The binder covers a patch of a bacterial winged helix-turn-helix transcriptional regulator where helices, a short strand and their adjoining loops meet. The binder is a nanobody, and each chain is numbered sequentially rather than by an antibody scheme. All structures and outcomes here are computed predictions, plausible but untested by experiment.

Target: MEDDQLSATFAALADPTRRAILARLADGEATVNQLAEPFEMSLQAISKHLKVLERARLITRGRDAQWRPCRLQTAPLETASEWIERYRHVARDRLDRLDKEIQKLKQQQEGQNHE

Starting nanobody: EVQLVESGGGLVQPGGSLRLSCAASGFSNIAVYFIHWVRRAPGKGEELVARMIALFGATYYADSVKGRFTISADISKNTAYLQMNSLRVEDTAVYYCARANRYVPERGYVSAFDHWGQGTLVTVSS

Predicted starting complex, target first:
């Protein structure tokens, strides 16, 4: 279902700590140790947040070397932004179509006199 | 189709100012991308000048331009800008706008760009 990935993105973004981690990664890549210190969190606590972000594809980790830096990925943000924008346009289009259908119903009610 | 169109280049004297624009089309939200200004001067190769991602308010500037250049964006116009003040002869280059959908280190950034503009020439001379 296309909404499983989108749902994972919104769920990941719903936490202020995870949003702060993403903001930090926008300034540069970081290892788990480099993230844990400024957030005053244990490596285990940071790693739980990073797992959620990685499942949502909001970050990637390198597989070379034992440090595996985290890097921001924006594709899920792009998808979420496009979904919000499409929904906004669909709502506008539906209002326009409703107005046209109301005009049609008024014509049908005028033309029909008995059912 | 995604397009990036640079404008605003020209001839300016040392100490002068220019504002470059990067108009984006084919995608609706410049704020969720890393937007870069890259310049290419004859004999110097490509240099990453500045980078931003507006959603997070994150910016980066090369040491050669810190304090003189400012990257910004107008999300409602889907356009990024590079304000260039206190221009020097060594700022003479073709300036390109490029986008990426992931963080890229200052080294190796060229491979991460998925779209480039055509470039705009900035000439600084007396």
């Amino acid at each position: 279902m296309e909404d499983d990935q989108l749902s994972a993105t919104f769920a990941a973004l719903a936490d202020p700590t995870r949003r702060a981690i993403l903001a930090r990664l926008a300034d540069g890549e970081a290892t788990v140790n480099q993230l844990a210190e400024p957030f005053e969190m244990s490596l285990q606590a940071i790693s739980k947040h990073l797992k959620v972000l990685e499942r949502a594809r909001l970050i990637t980790r390198g597989r070379d070397a034992q440090w595996r830096p985290c890097r921001l990925q924006t594709a899920p943000l792009e998808t979420a932004s496009e979904w919000i924008e499409r929904y906004r346009h669909v709502a506008r289009d539906r209002l326009d179509r409703l107005d046209k259908e109301i005009q049609k119903l008024k014509q049908q009610q005028e033309g029909q006199n008995h059912e | 189709e995604v397009q990036l169109v640079e404008s605003g280049g020209g001839l300016v004297q040392p100490g002068g100012s220019l504002r470059l624009s990067c108009a984006a089309s084919g995608f609706s939200n410049i704020a969720v991308y890393f937007i870069h200004w890259v310049r290419r001067a004859p004999g110097k190769g490509e240099e990453l000048v500045a980078r931003m991602i507006a959603l997070f308010g994150a910016t980066y500037y090369a040491d050669s331009v810190k304090g003189r250049f400012t990257i910004s964006a107008d999300i409602s116009k889907n356009t990024a800008y590079l304000q260039m003040n206190s221009l020097r002869v060594e700022d003479t280059a073709v300036y390109y706008c490029a986008r990426a959908n992931r963080y890229v280190p200052e080294r190796g950034y060229v491979s991460a760009f998925d779209h480039w503009g055509q470039g705009t020439l900035v000439t600084v001379s007396s």

Mutations are always in the nanobody. Each design is built from and compared with the baseline, the best design so far.

## Design 1

Q: In CDR3, Tyr103 lies against target Gly28 and Glu29 and shares a backbone hydrogen bond with Leu72; binder Val110 has no lasting contact. Following p.Tyr103Trp and p.Val110Arg, how does predicted binding compare with the start?

A: It is better, and this becomes the baseline. Trp103 keeps those contacts and adds target Arg71, while Arg110 makes no lasting contact. The larger ring's reach may explain the gain, though neither mutation is tested alone.

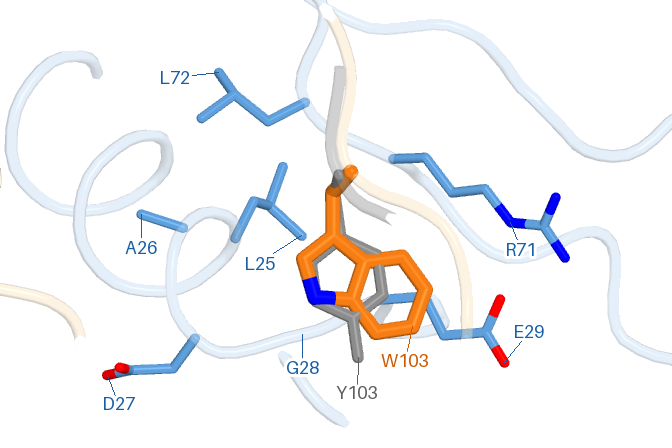
p.Tyr103Trp near target Gly28, Glu29 and Arg71, with the old side chain gray, the new orange and the target blue. These views use one predicted model apiece and draw its polar contacts as dashes; a bond that most other predictions lack is treated as absent in the text.

## Design 2

Q: CDR1's Phe34 rests on target Ala26, Leu72 and Thr74, and the backbone of CDR3's Asn101 hydrogen-bonds to Thr74. Would p.Phe34Tyr and p.Asn101Gln help or hurt the modelled interaction?

A: Neither, really, so the baseline stays. Tyr34 adds a hydrogen bond to target Ala26's backbone, and Gln101 one to Glu78. These may only repay the cost of displacing water.

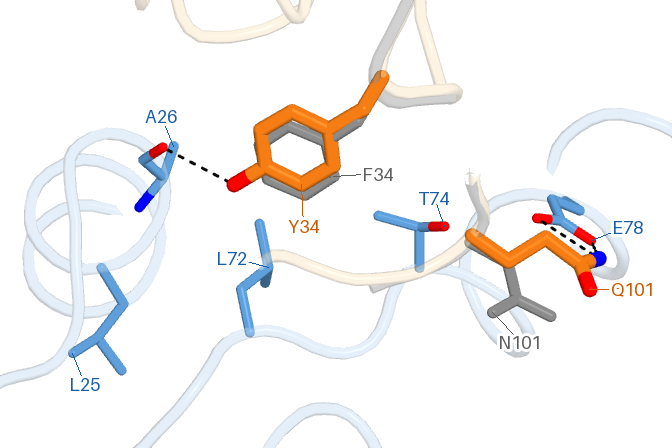
p.Phe34Tyr and p.Asn101Gln with target Ala26, Leu72, Thr74 and Glu78.

## Design 3

Q: In CDR3, Arg102 leans on target Gln73, while Gly108 has no stable contact. Do p.Arg102Ser and p.Gly108Glu improve predicted recognition?

A: Yes, and both are carried forward. Ser102 only grazes target Leu72, Gln73 and Thr74, while Glu108 forms a salt bridge with target Arg71. Charge pairing, reduced bulk or both could contribute.

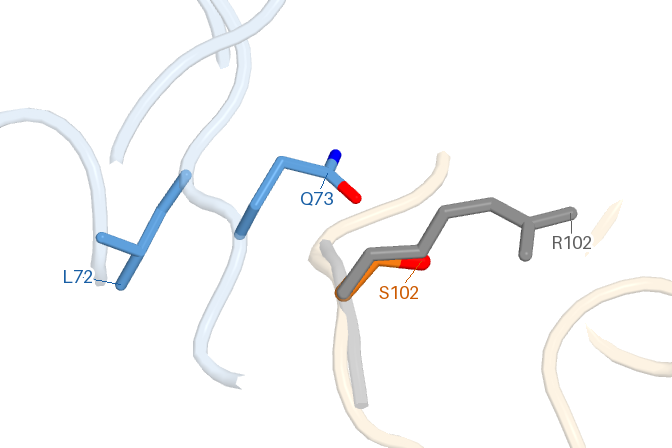
p.Arg102Ser beside target Leu72 and Gln73.

## Design 4

Q: Phe34 spans target Ala26, Leu72 and Thr74. Following p.Phe34Leu, how does the binder compare with the baseline?

A: It is predicted to bind far worse. Leu34 reaches only Leu72, and in CDR2, Phe56 loses target Leu72 while Ala58 loses target Ala26 and Asp27. The aromatic ring probably both fills space and supports the neighboring loop.

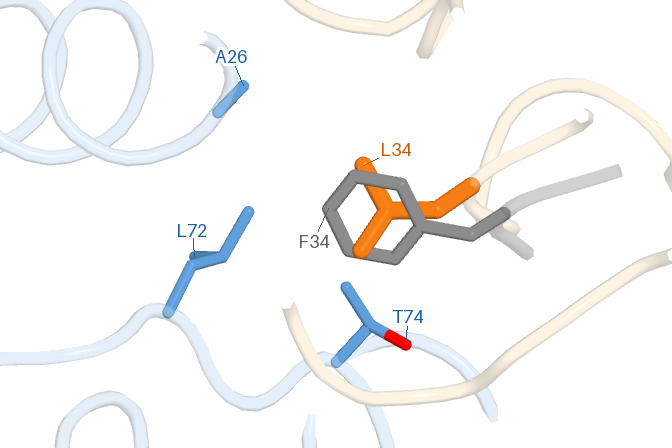
p.Phe34Leu with target Ala26, Leu72 and Thr74.

## Design 5

Q: Phe56 nestles among target Leu22, Ala23, Ala26, Leu72 and Leu77, while Ser102 skims the target around Gln73. Would p.Phe56Met and p.Ser102Glu help or hurt?

A: Hurt, in the model. Met56 loses Ala23 and Leu77, although Glu102 gains a hydrogen bond to Gln73. A flexible chain may cover this hydrophobic patch less well than a ring, but either mutation could be responsible.

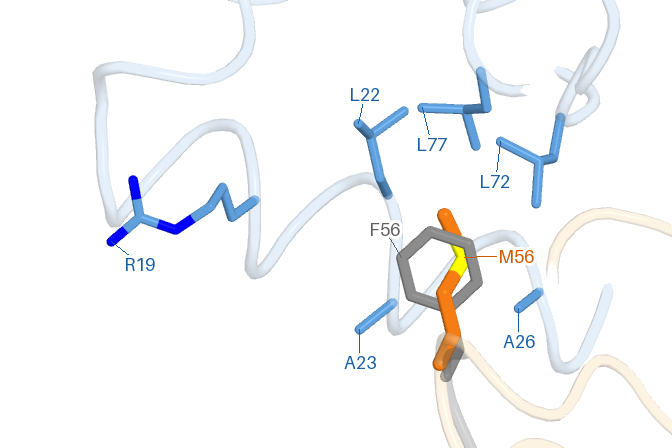
p.Phe56Met among target Leu22, Ala23, Ala26, Leu72 and Leu77.

## Design 6

Q: In CDR3, Asn101's backbone holds target Thr74, and Pro105 sits against target Arg71. Do p.Asn101Met and p.Pro105Trp confer improved recognition?

A: No, predicted recognition worsens. Met101 keeps the backbone bonds and adds target Ala75. Trp105 hydrogen-bonds to target Glu29, but neither it nor Trp103 now rests on Arg71, and Ala58 loses target Asp27. The lost packing may outweigh the additions.

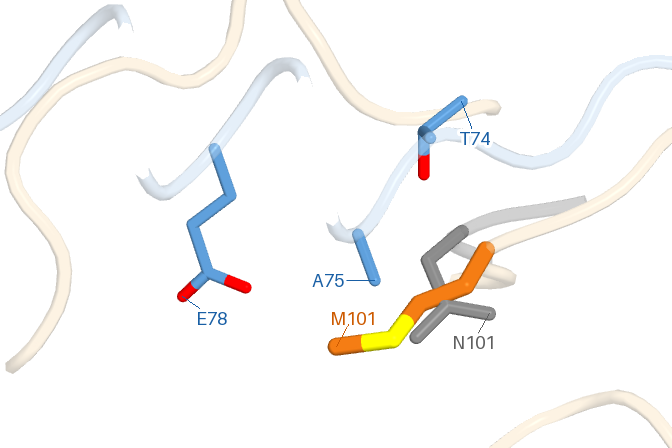
p.Asn101Met near target Thr74, Ala75 and Glu78.

## Design 7

Q: Ala58 meets target Ala26 and Asp27, and Ser102 brushes target Gln73. Following p.Ala58Leu and p.Ser102Arg, how does binding compare with the baseline?

A: It is computed to be worse. Leu58 gains no partners, Arg102 again lies along Gln73, and Phe34 loses target Thr74. Extra bulk at either site may shift the fit.

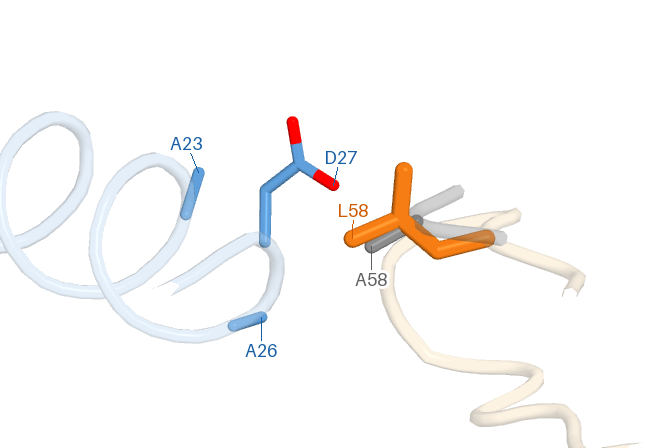
p.Ala58Leu beside target Ala23, Ala26 and Asp27.

## Design 8

Q: CDR2's Leu55 just reaches target Leu77. Would p.Leu55Ile help or hurt the predicted interaction?

A: Neither, really, and the mutation is not kept. Ile55 has no persistent contact; elsewhere, target Asp27 trades binder Ala58 for Trp103. Leucine's light touch apparently matters little.

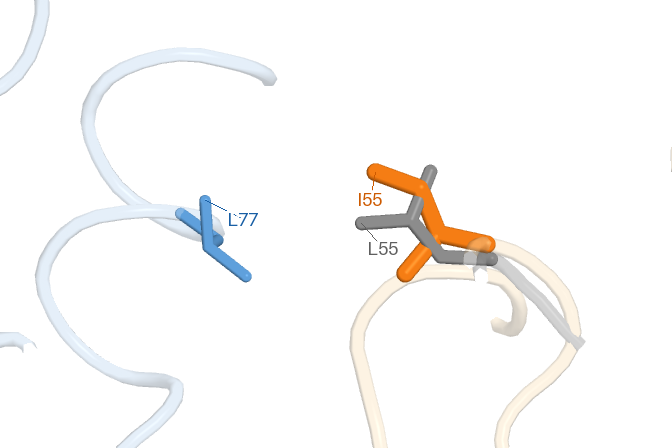
p.Leu55Ile near target Leu77.

## Design 9

Q: In CDR3, Ala100 grazes target Thr74, and Ser102 lightly meets target Leu72, Gln73 and Thr74. Do p.Ala100Tyr and p.Ser102Leu improve recognition?

A: No, predicted recognition worsens greatly. The binder cannot be placed reliably, so its contacts are unknown. Larger side chains flanking Asn101 might obstruct its backbone pairing with the target.

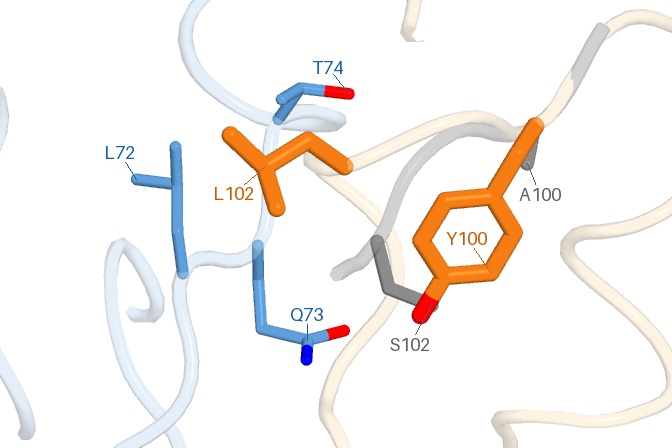
p.Ala100Tyr and p.Ser102Leu overlaid on the baseline pose, with target Leu72, Gln73 and Thr74.

## Design 10

Q: CDR1's Val32 contacts target Leu77 and Glu78, and its backbone, like that of binder Asn101, hydrogen-bonds to target Thr74. Following p.Val32Ile and p.Asn101Tyr, how does the binder compare?

A: It is expected to bind comparably, so the baseline stands. Ile32 preserves valine's contacts, while Tyr101 adds target Ala75 and a hydrogen bond to Glu78. However, Phe34 loses Thr74 and Phe56 loses Leu77, so gains and losses may cancel.

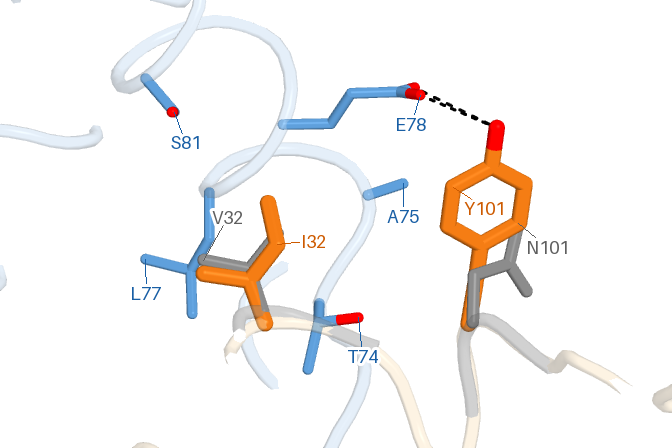
p.Val32Ile and p.Asn101Tyr with target Thr74, Ala75, Leu77 and Glu78.

## Design 11

Q: Phe34 covers target Ala26, Leu72 and Thr74, and Pro105 adjoins target Arg71. Would p.Phe34Arg and p.Pro105Ser help or hurt?

A: Hurt badly, by prediction, leaving no trustworthy arrangement of the complex. Putting a charge against a largely nonpolar surface is a likely cause, though losing proline may contribute.

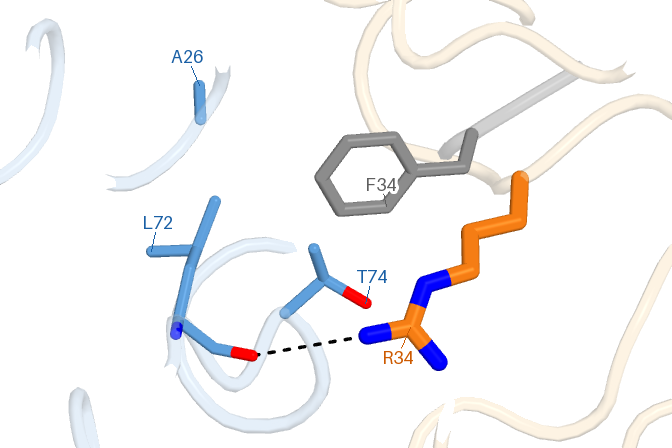
p.Phe34Arg with target Ala26, Leu72 and Thr74.

## Design 12

Q: Trp103 contacts target Gly28, Glu29, Arg71 and Leu72, and Glu108 pairs with that same arginine. Do the reversions p.Trp103Tyr and p.Glu108Gly improve recognition?

A: No, modelled recognition worsens. Tyr103 lies on target Asp27 and Gly28 without the backbone bond to Leu72, and Gly108 offers no salt bridge. Both positions release Arg71, which plausibly explains the decline.

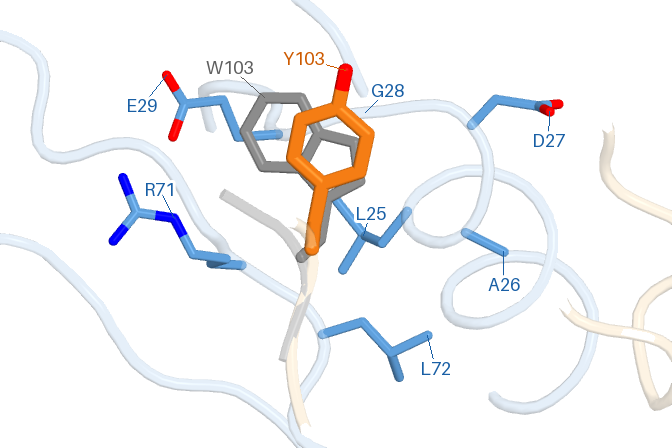
p.Trp103Tyr near target Asp27, Gly28, Glu29, Arg71 and Leu72.

## Design 13

Q: Leu55 brushes target Leu77, and Pro105 rests on target Arg71. Following p.Leu55Ala and p.Pro105Gln, how does predicted binding compare with the baseline?

A: It is worse. Ala55 has no regular partner, Gln105 exchanges Arg71 for a hydrogen bond to target Glu29, and Ala58 loses target Asp27. As in design 6, that bond may be a poor substitute for proline's packing and rigidity.

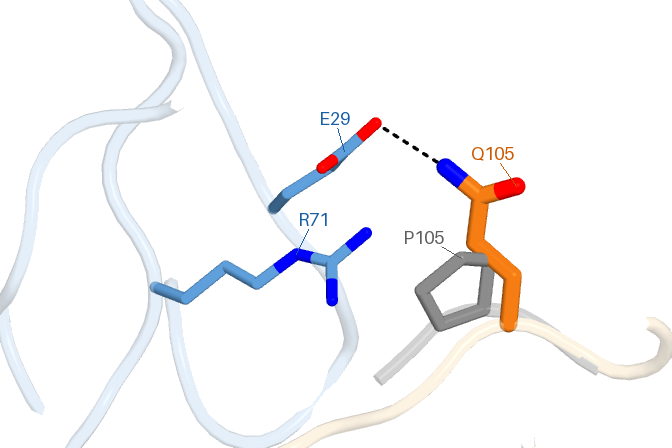
p.Pro105Gln beside target Glu29 and Arg71.

## Design 14

Q: Phe34 touches target Ala26, Leu72 and Thr74, while Asn101 bonds to Thr74 through its backbone. Would p.Phe34Ser and p.Asn101Tyr help or hurt the computed interaction?

A: Hurt severely, and no dependable pose emerges. Since Tyr101 is tolerated in design 10, suspicion falls on the small, polar serine replacing the ring.

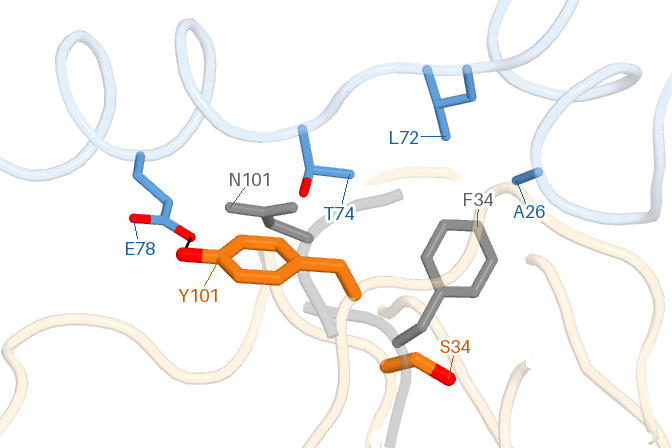
p.Phe34Ser and p.Asn101Tyr with target Ala26, Leu72, Thr74 and Glu78.

## Design 15

Q: CDR3's Phe113 makes no sustained contact with the target. Does p.Phe113Ile confer improved recognition?

A: Yes, predicted recognition improves, and this becomes the baseline. Ile113 makes no sustained contact either, and Glu108's salt bridge to target Arg71 disappears. The contacts do not explain the gain; an effect on loop shape is possible.

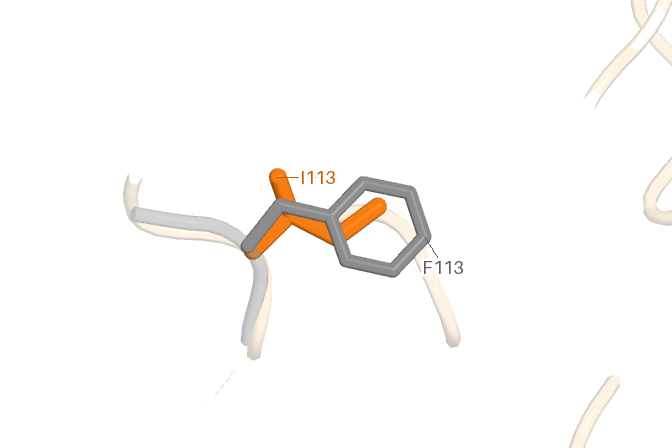
p.Phe113Ile, with no target residue near enough to draw.

## Design 16

Q: In CDR1, Val32 meets target Thr74, Leu77 and Glu78, and Tyr33 lies against Glu78 and hydrogen-bonds to it. Following p.Val32Tyr and p.Tyr33Lys, how does the binder compare?

A: It is predicted to bind far worse. Tyr32 adds a hydrogen bond to target Ser81, while binder Asn29 loses its own. Lys33 forms a salt bridge with Glu78, which may not compensate for the missing ring or for crowding next door.

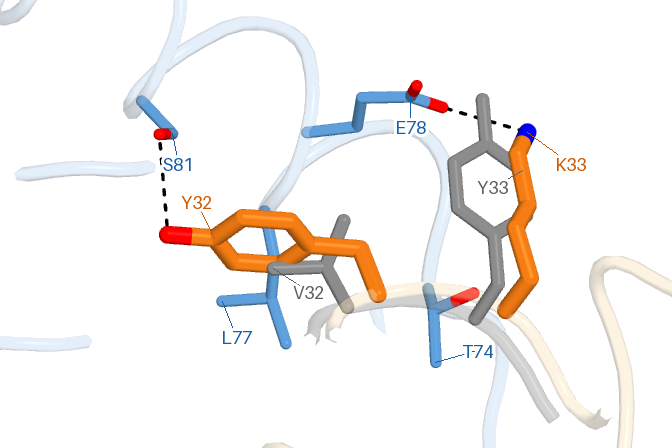
p.Val32Tyr and p.Tyr33Lys with target Thr74, Leu77, Glu78 and Ser81.

## Design 17

Q: CDR2's Thr59 skims target Asp27, and Pro105 contacts target Arg71. Would p.Thr59Lys and p.Pro105Glu help or hurt?

A: Hurt, the model suggests. Lys59 still only skims Asp27, and Glu105 finds no stable partner. Neither charge forms a salt bridge, so probably nothing offsets the loss of proline's packing.

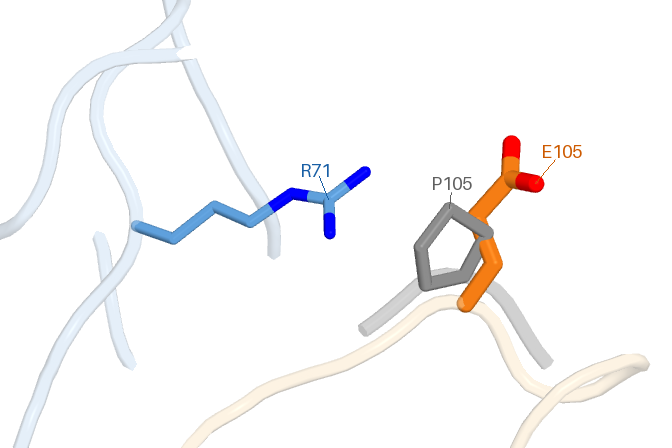
p.Pro105Glu near target Arg71.

## Design 18

Q: Ala58 sits on target Ala26 and Asp27, and Trp103 on target Gly28, Glu29 and Arg71. Do p.Ala58Phe and p.Trp103Leu improve recognition?

A: No, predicted recognition falls sharply, and the binder's placement becomes uncertain. Crowding at position 58, loss of the broad ring at 103 or both may be responsible.

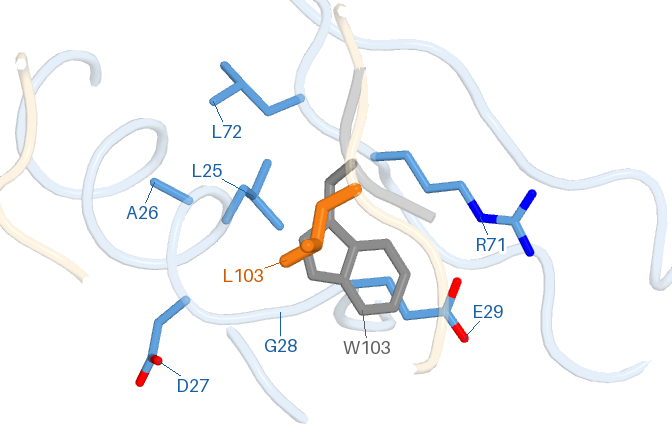
p.Trp103Leu with target Gly28, Glu29, Arg71 and Leu72.

## What the predictions favor

Design 15 is the best overall and is predicted to bind far better than the start. It carries p.Arg102Ser, p.Tyr103Trp, p.Gly108Glu, p.Val110Arg and p.Phe113Ile.

Final nanobody: EVQLVESGGGLVQPGGSLRLSCAASGFSNIAVYFIHWVRRAPGKGEELVARMIALFGATYYADSVKGRFTISADISKNTAYLQMNSLRVEDTAVYYCARANSWVPEREYRSAIDHWGQGTLVTVSS

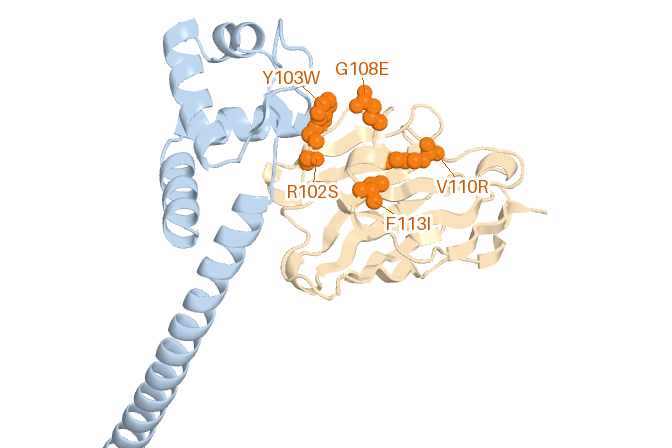
The final complex, with the target pale blue, the binder pale orange and side chains differing from the start as orange spheres.

The predictions favor aromatic rings at binder positions 34 and 56, over the hydrophobic patch around target Leu72, with the clearest evidence at 34. They also favor Trp103 and Pro105 against target Arg71. Backbone hydrogen bonds tie binder positions 32 and 101 to target Thr74, and 103 to Leu72, which may explain why 101 accepts several side chains. Valine or isoleucine suits 32, while Asn29 and Tyr33 supply hydrogen bonds to target Ser81 and Glu78.

Small residues appear preferable at binder positions 58, 100 and 102, though that evidence comes from paired mutations. Isoleucine is favored over phenylalanine at 113, away from the contacts. The predictions argue against removing the interface rings, adding bulk where the chains approach closely, or trading packing for an extra hydrogen bond or charge.